# Engineering an antibody Fv against a clostridial cytoskeletal protein

The target is a polymer-forming cytoskeletal protein from Clostridia, possibly a single domain of it.

Target sequence: MFSVKESKNMTRIDSLIGEQCKVVGDLSGKGLLKIDGSIEGNITWDDDVILGVLSTINGNLTCKNAIVAGKIHGNVVCNGSLSVEGSGKIVGDITIETLSVKEGGIINGNCSVVKKENHYETLED

Starting Fv, with each chain numbered sequentially: VH: QVQLVQSGAEVKKPGASVKVSCKASGYTFTDYDVHWVRQAPGQGLEWMGYIFTYEGKTKYNEKFRGKATMTSDTSASTAYMELSSLRSDDTAVYYCARGQGRSGGFDYWGQGTTVTVSS VL: DIVMTQSPSTLSASVGDRVTITCKASQDIFGLLAWYQQKPGKAPKLLISDGGELESGVPSRFSGSGSGTEFTLTISSLQPDDFATYFCQQVVLDPGTFGQGTKLEIK

Predicted starting complex, target first:
């Protein structure tokens, strides 16, 4: 079962929803998720999520870090970074620690930036 | 043994078209995508697009939309790429490569087809 | 598109040297990166993919590491057969973009 590979920090996709797949229902899990298809429901993911250019999500997304190159109609909560690609579009509110939006990317909704707390009260928005 | 064998070198004049073939053997053709990669003389590698052989769907790098047309014939286990309206800067080696939609890269490559466009 | 930048562009080294080639992505690619070796007149050969796994038949002196935006290919003891051009490729989003290449030459 063990590969001869020696990488320490490189990863692979653990879960893939292909371009021809439509899921009606909620998703949850861990590991790296890539979605190229359509989801009608909420996604609650423990790790990172990649939304491909043709992906569509009708529901809320919660994950650690995300790349959004497709379209989301719903709220997004990232416990880390959100990168919206030039083809990406989010209609809904976002809550994130860091945000990157490439030219052409669209976020139509409120943005709340949260920072991992200190013991007292160090707030940046 | 997995093998991708491409058609031979082509010399064309500006304005012509060329169709490069890529015949697969040693695996189930419809289980894998076929990607096309260009390498101009002395230059790096440039991804052009792929064809999903199971359904014949294609995805192109936007730079090559309208220039390249990718097709396949599943009964012949062969992928094709046609380049239209050739210009001198289309001179390159064109590779086909086998890929899958997971994070594996391109594990098998054709030998390359040199397309030379000159007056 | 995700831009992949390799350094150095050319590397001169001797047989037996340990060499390191760096690939930097313009954004986090979550470790989804492949490495290729290309010799003159030949097609590229996949060396490392899928979580850093060596492809079948690739010598164990090759290894890949990195995270976030920075990745390295290491050859622990350079052999004559290793003088070639090396490319990285991100495989997270289409189009799967390549680095510009690193030419490894005999010193």
């Amino acid at each position: 079962m063990f590969s001869v590979k020696e990488s320490k920090n490189m990863t692979r996709i653990d879960s893939l929803i292909g371009e021809q797949c439509k899921v009606v229902g909620d998703l949850s899990g861990k590991g790296l998720l890539k979605i190229d298809g359509s989801i009608e429901g909420n996604i609650t993911w423990d790790d990172d999520v990649i939304l491909g250019v043709l992906s569509t999500i009708n529901g809320n997304l919660t994950c650690k870090n995300a790349i959004v190159a497709g379209k989301i109609h719903g709220n997004v909560v990232c416990n880390g970074s959100l990168s919206v690609e030039g083809s990406g579009k989010i209609v809904g509110d976002i809550t994130i620690e860091t945000l990157s939006v490439k030219e052409g990317g669209i976020i139509n909704g409120n943005c709340s930036v949260v920072k991992k707390e200190n013991h007292y009260e160090t707030l940046e928005d | 043994q997995v093998q991708l064998v491409q058609s031979g070198a082509e010399v064309k004049k500006p304005g012509a078209s060329v169709k490069v073939s890529c015949k697969a053997s040693g695996y189930t053709f419809t289980d894998y995508d076929v990607h096309w990669v260009r390498q101009a003389p002395g230059q790096g590698l440039e991804w052009m697009g792929y064809i999903f052989t199971y359904e014949g769907k294609t995805k192109y790098n936007e730079k090559f939309r309208g220039k390249a047309t990718m097709t396949s014939d599943t009964s012949a286990s062969t992928a094709y790429m046609e380049l239209s309206s050739l210009r001198s800067d289309d001179t390159a080696v064109y590779y086909c490569a086998r890929g899958q939609g997971r994070s594996g890269g391109f594990d098998y490559w054709g030998q390359g087809t040199t397309v030379t466009v000159s007056s | 598109d995700i831009v992949m930048t390799q350094s150095p562009s050319t590397l001169s080294a001797s047989v037996g040297d340990r060499v390191t080639i760096t690939c930097k992505a313009s954004q986090d690619i979550f470790g989804l990166l492949a490495w290729y070796q290309q010799k003159p007149g030949k097609a590229p050969k996949l060396l490392i993919s899928d979580g850093g796994e060596l492809e079948s038949g690739v010598p164990s002196r090759f290894s890949g590491s990195g995270s976030g935006t920075e990745f390295t290919l290491t050859i622990s003891s350079l052999q004559p057969d290793d003088f070639a051009t090396y490319f990285c490729q991100q495989v997270v989003l289409d189009p799967g973009t390549f680095g510009q290449g690193t030419k490894l030459e005999i010193k």

All structures and effects on binding described here come from computation, and none has been measured.

## Round 1

The replacements are K to E at heavy position 57, D to E at light position 28 and D to Y at light position 50. Together they are predicted to destabilize the complex. In the parent sequence, meaning the best design so far, light D50 rests against target R12. Tyrosine may sacrifice a favorable charge pairing, but the variant cannot be placed reliably on the target, so the cause is uncertain.

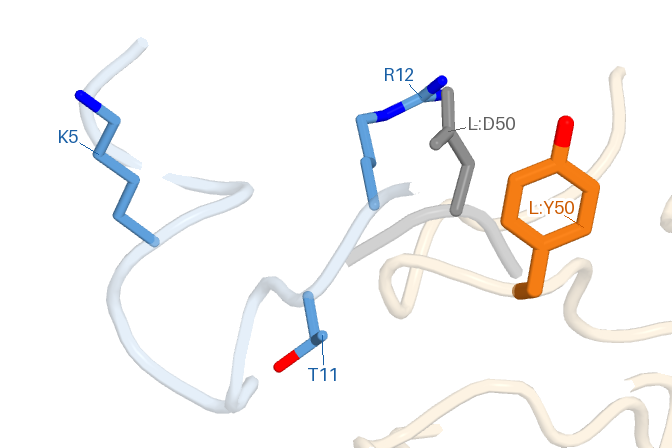
D to Y at light position 50, with the old side chain gray, the new one orange, and target K5, T11 and R12 blue. Dashes in these pictures mark polar contacts in a single prediction; the discussion ignores those that don't recur across predictions.

## Round 2

The light chain receives F to M at position 30, G to D at position 52 and E to D at position 53. The prediction is a less stable complex. Light F30 lies against target L32, D48, I50, N65 and I67, a largely hydrophobic patch suited to an aromatic ring. Flexible methionine might cover it less well, but there is no dependable structure, and either aspartate could be responsible.

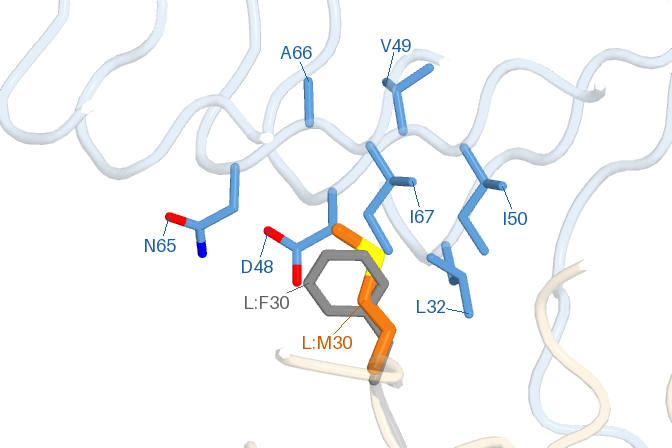
F to M at light position 30, among target residues including L32, I50 and I67.

## Round 3

A single replacement, G to Q at heavy position 104, is predicted to stabilize the complex greatly. Neither residue makes a lasting target contact. The gains appear elsewhere: light F30 reaches target A66, and the backbone of light G31 forms hydrogen bonds with target T11. Glutamine allows fewer backbone conformations than glycine, so it may act indirectly by settling CDR-H3. This variant becomes the parent sequence.

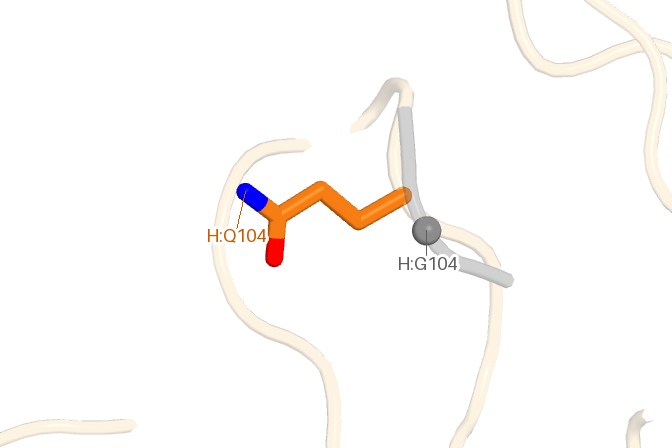
G to Q at heavy position 104, with no target residue near enough to draw.

## Round 4

This round combines F to N at heavy position 52, S to T at heavy position 103 and G to D at light position 52. Strong destabilization is predicted. In the parent sequence, heavy F52 leans on target Q20, heavy S103 meets target I13, and light G52 grazes target M10. The variant has no trustworthy model to show which contact suffers.

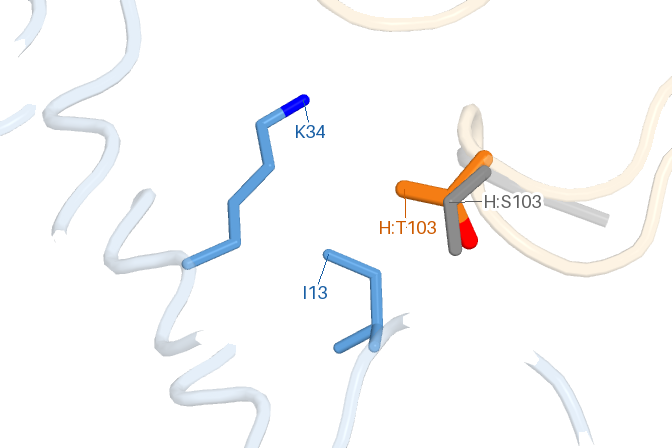
S to T at heavy position 103, beside target I13 and K34.

## Round 5

On its own, K to R at heavy position 57 is predicted to destabilize the complex greatly. Lysine brushes target Q20, whereas arginine brushes target E19 without forming a salt bridge. The positive charge is conserved, and such faint contacts do not explain so large a loss.

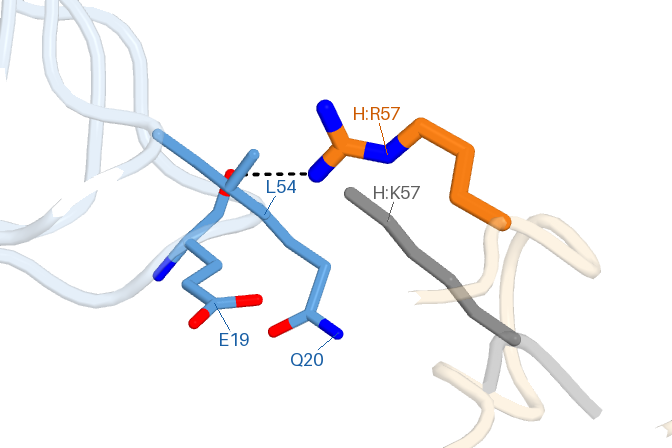
K to R at heavy position 57, near target E19, Q20 and L54.

## Round 6

Y to W at heavy position 50 accompanies G to S at light position 52 and E to L at light position 53. The set is predicted to destabilize the complex severely. Heavy Y50 donates a hydrogen bond to target E19, and tryptophan lacks its hydroxyl. Losing that bond may contribute, although the binding geometry is unresolved and the light replacements could matter as much.

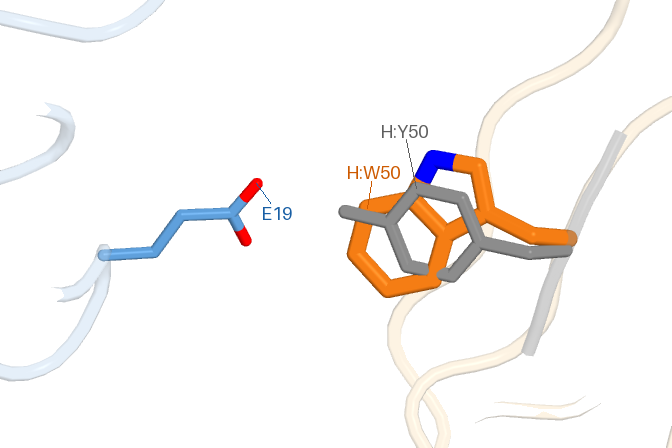
Y to W at heavy position 50, overlaid on the earlier design's pose, beside target E19.

## Round 7

Now G to D at light position 52 is made alone, and the predicted complex is far less stable. Glycine sits at the edge of target M10, while the aspartate variant finds no convincing placement. This replacement therefore suffices for a large loss, perhaps because the site needs the small size or backbone freedom of glycine.

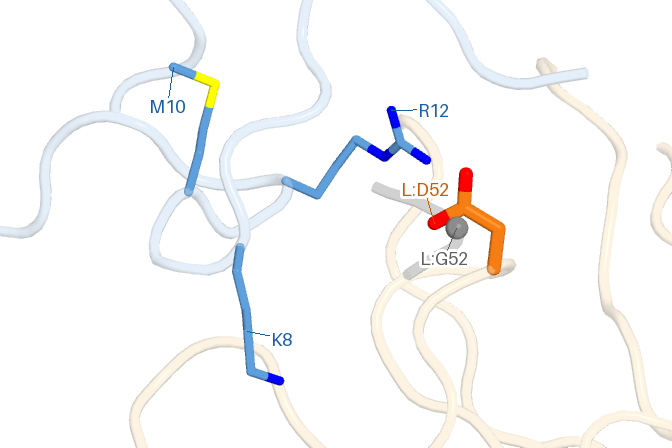
G to D at light position 52, near target K8, M10 and R12.

## Round 8

E to S at heavy position 55 joins K to R at heavy position 57 and G to D at light position 52. These are predicted to destabilize the complex substantially. Both original heavy residues only skim target Q20, and the new contacts cannot be assigned. Since the arginine and aspartate are each unfavorable alone, the result says little about the serine.

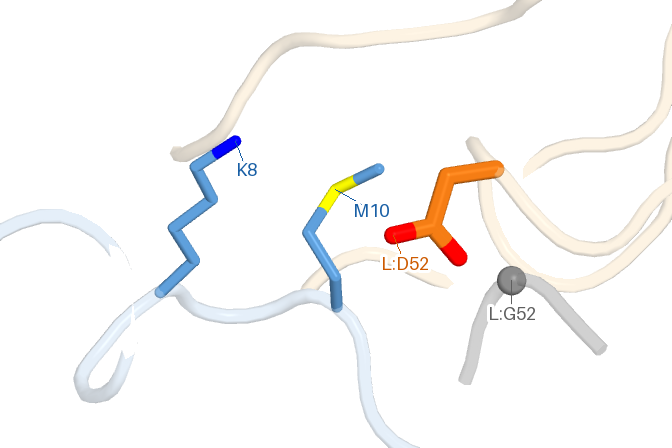
G to D at light position 52, with target K8 and M10.

## Round 9

The replacements are K to I at heavy position 57, D to N at light position 50 and G to L at light position 51. A large destabilization is predicted. In the parent sequence, light D50 contacts target R12, and light G51 shares a main-chain hydrogen bond with target T11. Leucine might obstruct that close approach, and asparagine removes a charge, but no reliable structure tests either explanation.

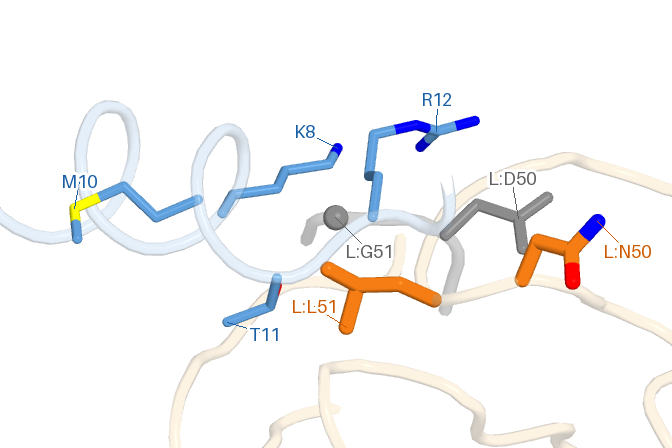
D to N at light position 50 and G to L at light position 51, near target K8, M10, T11 and R12.

## Round 10

Pairing R to W at heavy position 102 with F to M at light position 30 leaves predicted stability essentially unchanged. Heavy position 102 trades a salt bridge with target D36 for nonpolar contact with target L16. Light M30 keeps the contacts of phenylalanine except target L32. Elsewhere, heavy E55 gains a hydrogen bond to target Q20, and light D94 no longer lies near the like charge of target E19. Gains and losses may cancel, and the parent sequence stays.

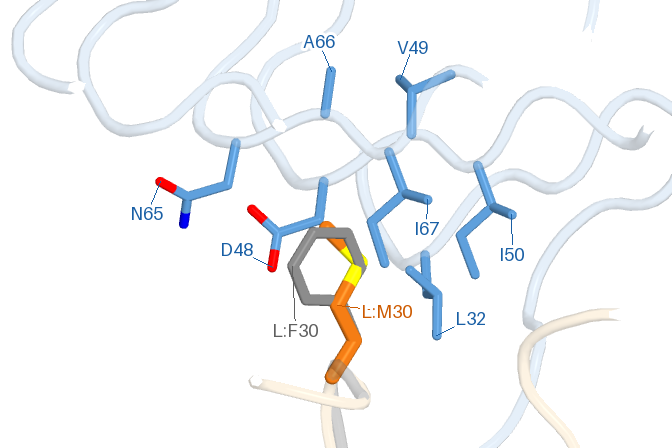
F to M at light position 30, facing target residues including L32, I50, A66 and I67.

## Round 11

F to N at heavy position 52, K to R at heavy position 57 and E to Q at light position 55 are together predicted to stabilize the complex. Heavy N52 gives up the ring's contact with target Q20, while heavy R57 now lies against that residue and forms a salt bridge with target E19. Light position 55 has no persistent target contact before or after.

The same arginine is unfavorable in round 5, so removing the bulky phenylalanine may give it room to pair, although the light replacement could also contribute. All three enter the parent sequence.

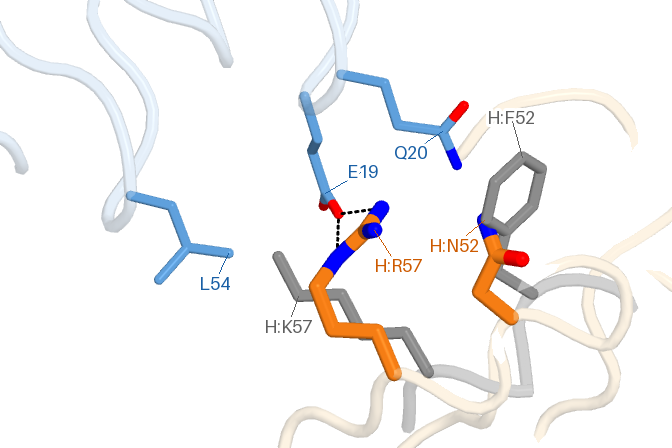
K to R at heavy position 57 and F to N at heavy position 52, with target E19, Q20 and L54.

## Round 12

The heavy chain receives E to S at position 55 and G to E at position 101. A more stable complex is predicted, and both are carried forward. Heavy S55, like the glutamate before it, only grazes target Q20. Heavy E101 reaches the target where glycine does not, resting against E19 and accepting a hydrogen bond from its backbone.

There are apparent costs: the new carboxylate lies near acidic target E19 and D36, and heavy Y50 and R102 lose their bonds to target E19. However, heavy R102 also escapes the like charge of target K34. The new contacts plausibly outweigh the costs, but neither replacement is tested alone.

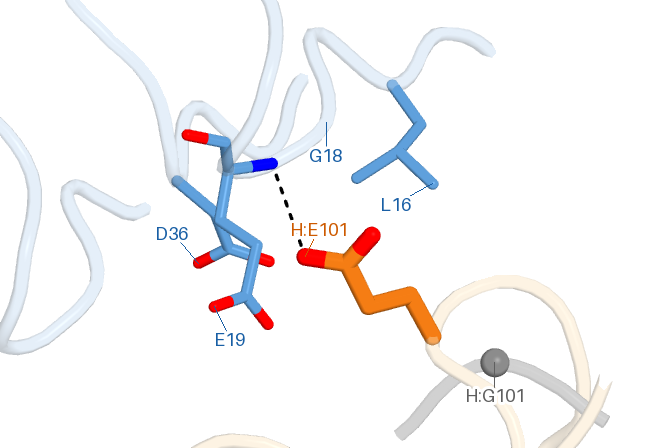
G to E at heavy position 101, beside target L16, G18, E19 and D36.

## Round 13

Y to T at heavy position 54, combined with Q to W at heavy position 104, is predicted to destabilize the complex. Neither residue at heavy position 54 engages the target steadily. Heavy Q104 lightly touches target T11, R12 and I13, whereas tryptophan presses against I13. This added packing does not explain the loss, which may reflect altered loop shape at either site.

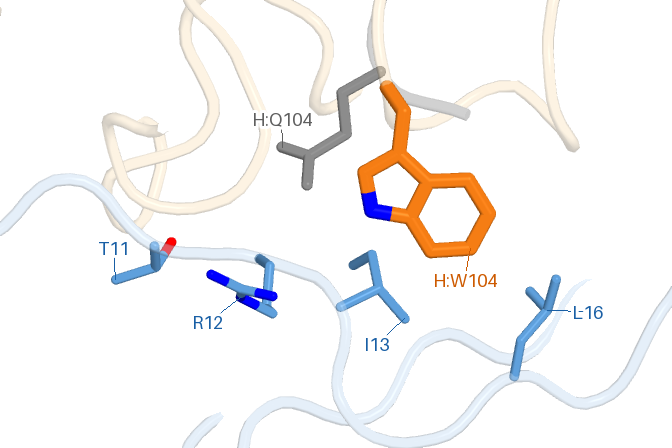
Q to W at heavy position 104, near target T11, R12, I13 and L16.

## Round 14

With R to W at heavy position 102 and G to D at light position 52, the prediction is destabilization. Both residues at heavy position 102 merely brush target L16. Light D52 forms a hydrogen bond to target N9, and heavy Y50 regains its bond to target E19. However, light G31 loses a hydrogen bond to target T11, and light I48 loses contact with target M10. The aspartate may disturb the fit of this segment, consistent with round 7.

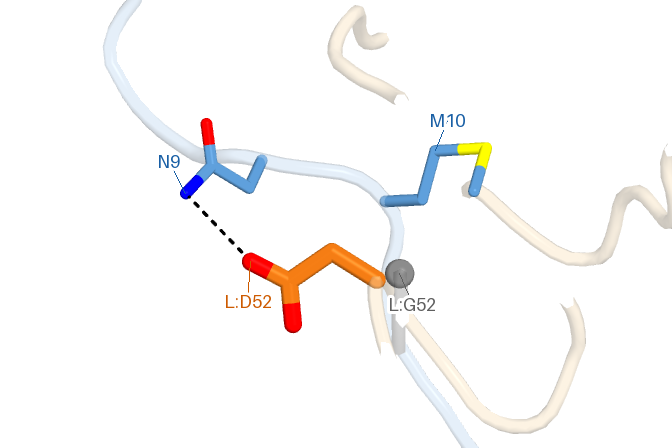
G to D at light position 52, beside target N9 and M10.

## What the target wants from a binder

The best design comes from round 12 and is predicted to form a far more stable complex than the starting Fv. It carries heavy N52, S55, R57, E101 and Q104, plus light Q55.

Final sequence: VH: QVQLVQSGAEVKKPGASVKVSCKASGYTFTDYDVHWVRQAPGQGLEWMGYINTYSGRTKYNEKFRGKATMTSDTSASTAYMELSSLRSDDTAVYYCARGQERSQGFDYWGQGTTVTVSS VL: DIVMTQSPSTLSASVGDRVTITCKASQDIFGLLAWYQQKPGKAPKLLISDGGELQSGVPSRFSGSGSGTEFTLTISSLQPDDFATYFCQQVVLDPGTFGQGTKLEIK

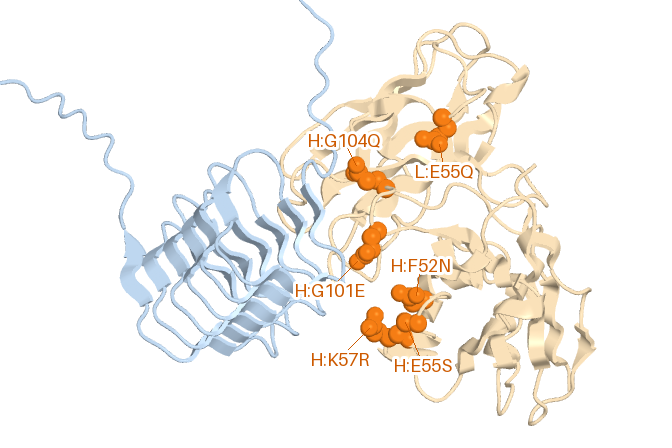
The final complex, with the target pale blue, the binder pale orange and side chains that differ from the start as orange spheres.

The predictions favor hydrophobic side chains at light positions 30, 32, 92 and 93, covering target I13, L32, I50 and I67, with polar light Q27 bonding to target E85 and K102. Target M10 nestles against nonpolar light L33, I48 and F71, while light G31, G51 and G66 hold the target backbone at M10 and T11.

On the heavy chain, they favor engaging target E19 through a salt bridge from R57, accompanied by the smaller N52, and through a hydrogen bond from E101 to its backbone. Glutamine is preferred to glycine at heavy position 104 despite little direct contact.

They disfavor aspartate at light position 52 and arginine introduced alone at heavy position 57. Other changes at light positions 50 to 52 also look risky, though that evidence comes only from combined replacements.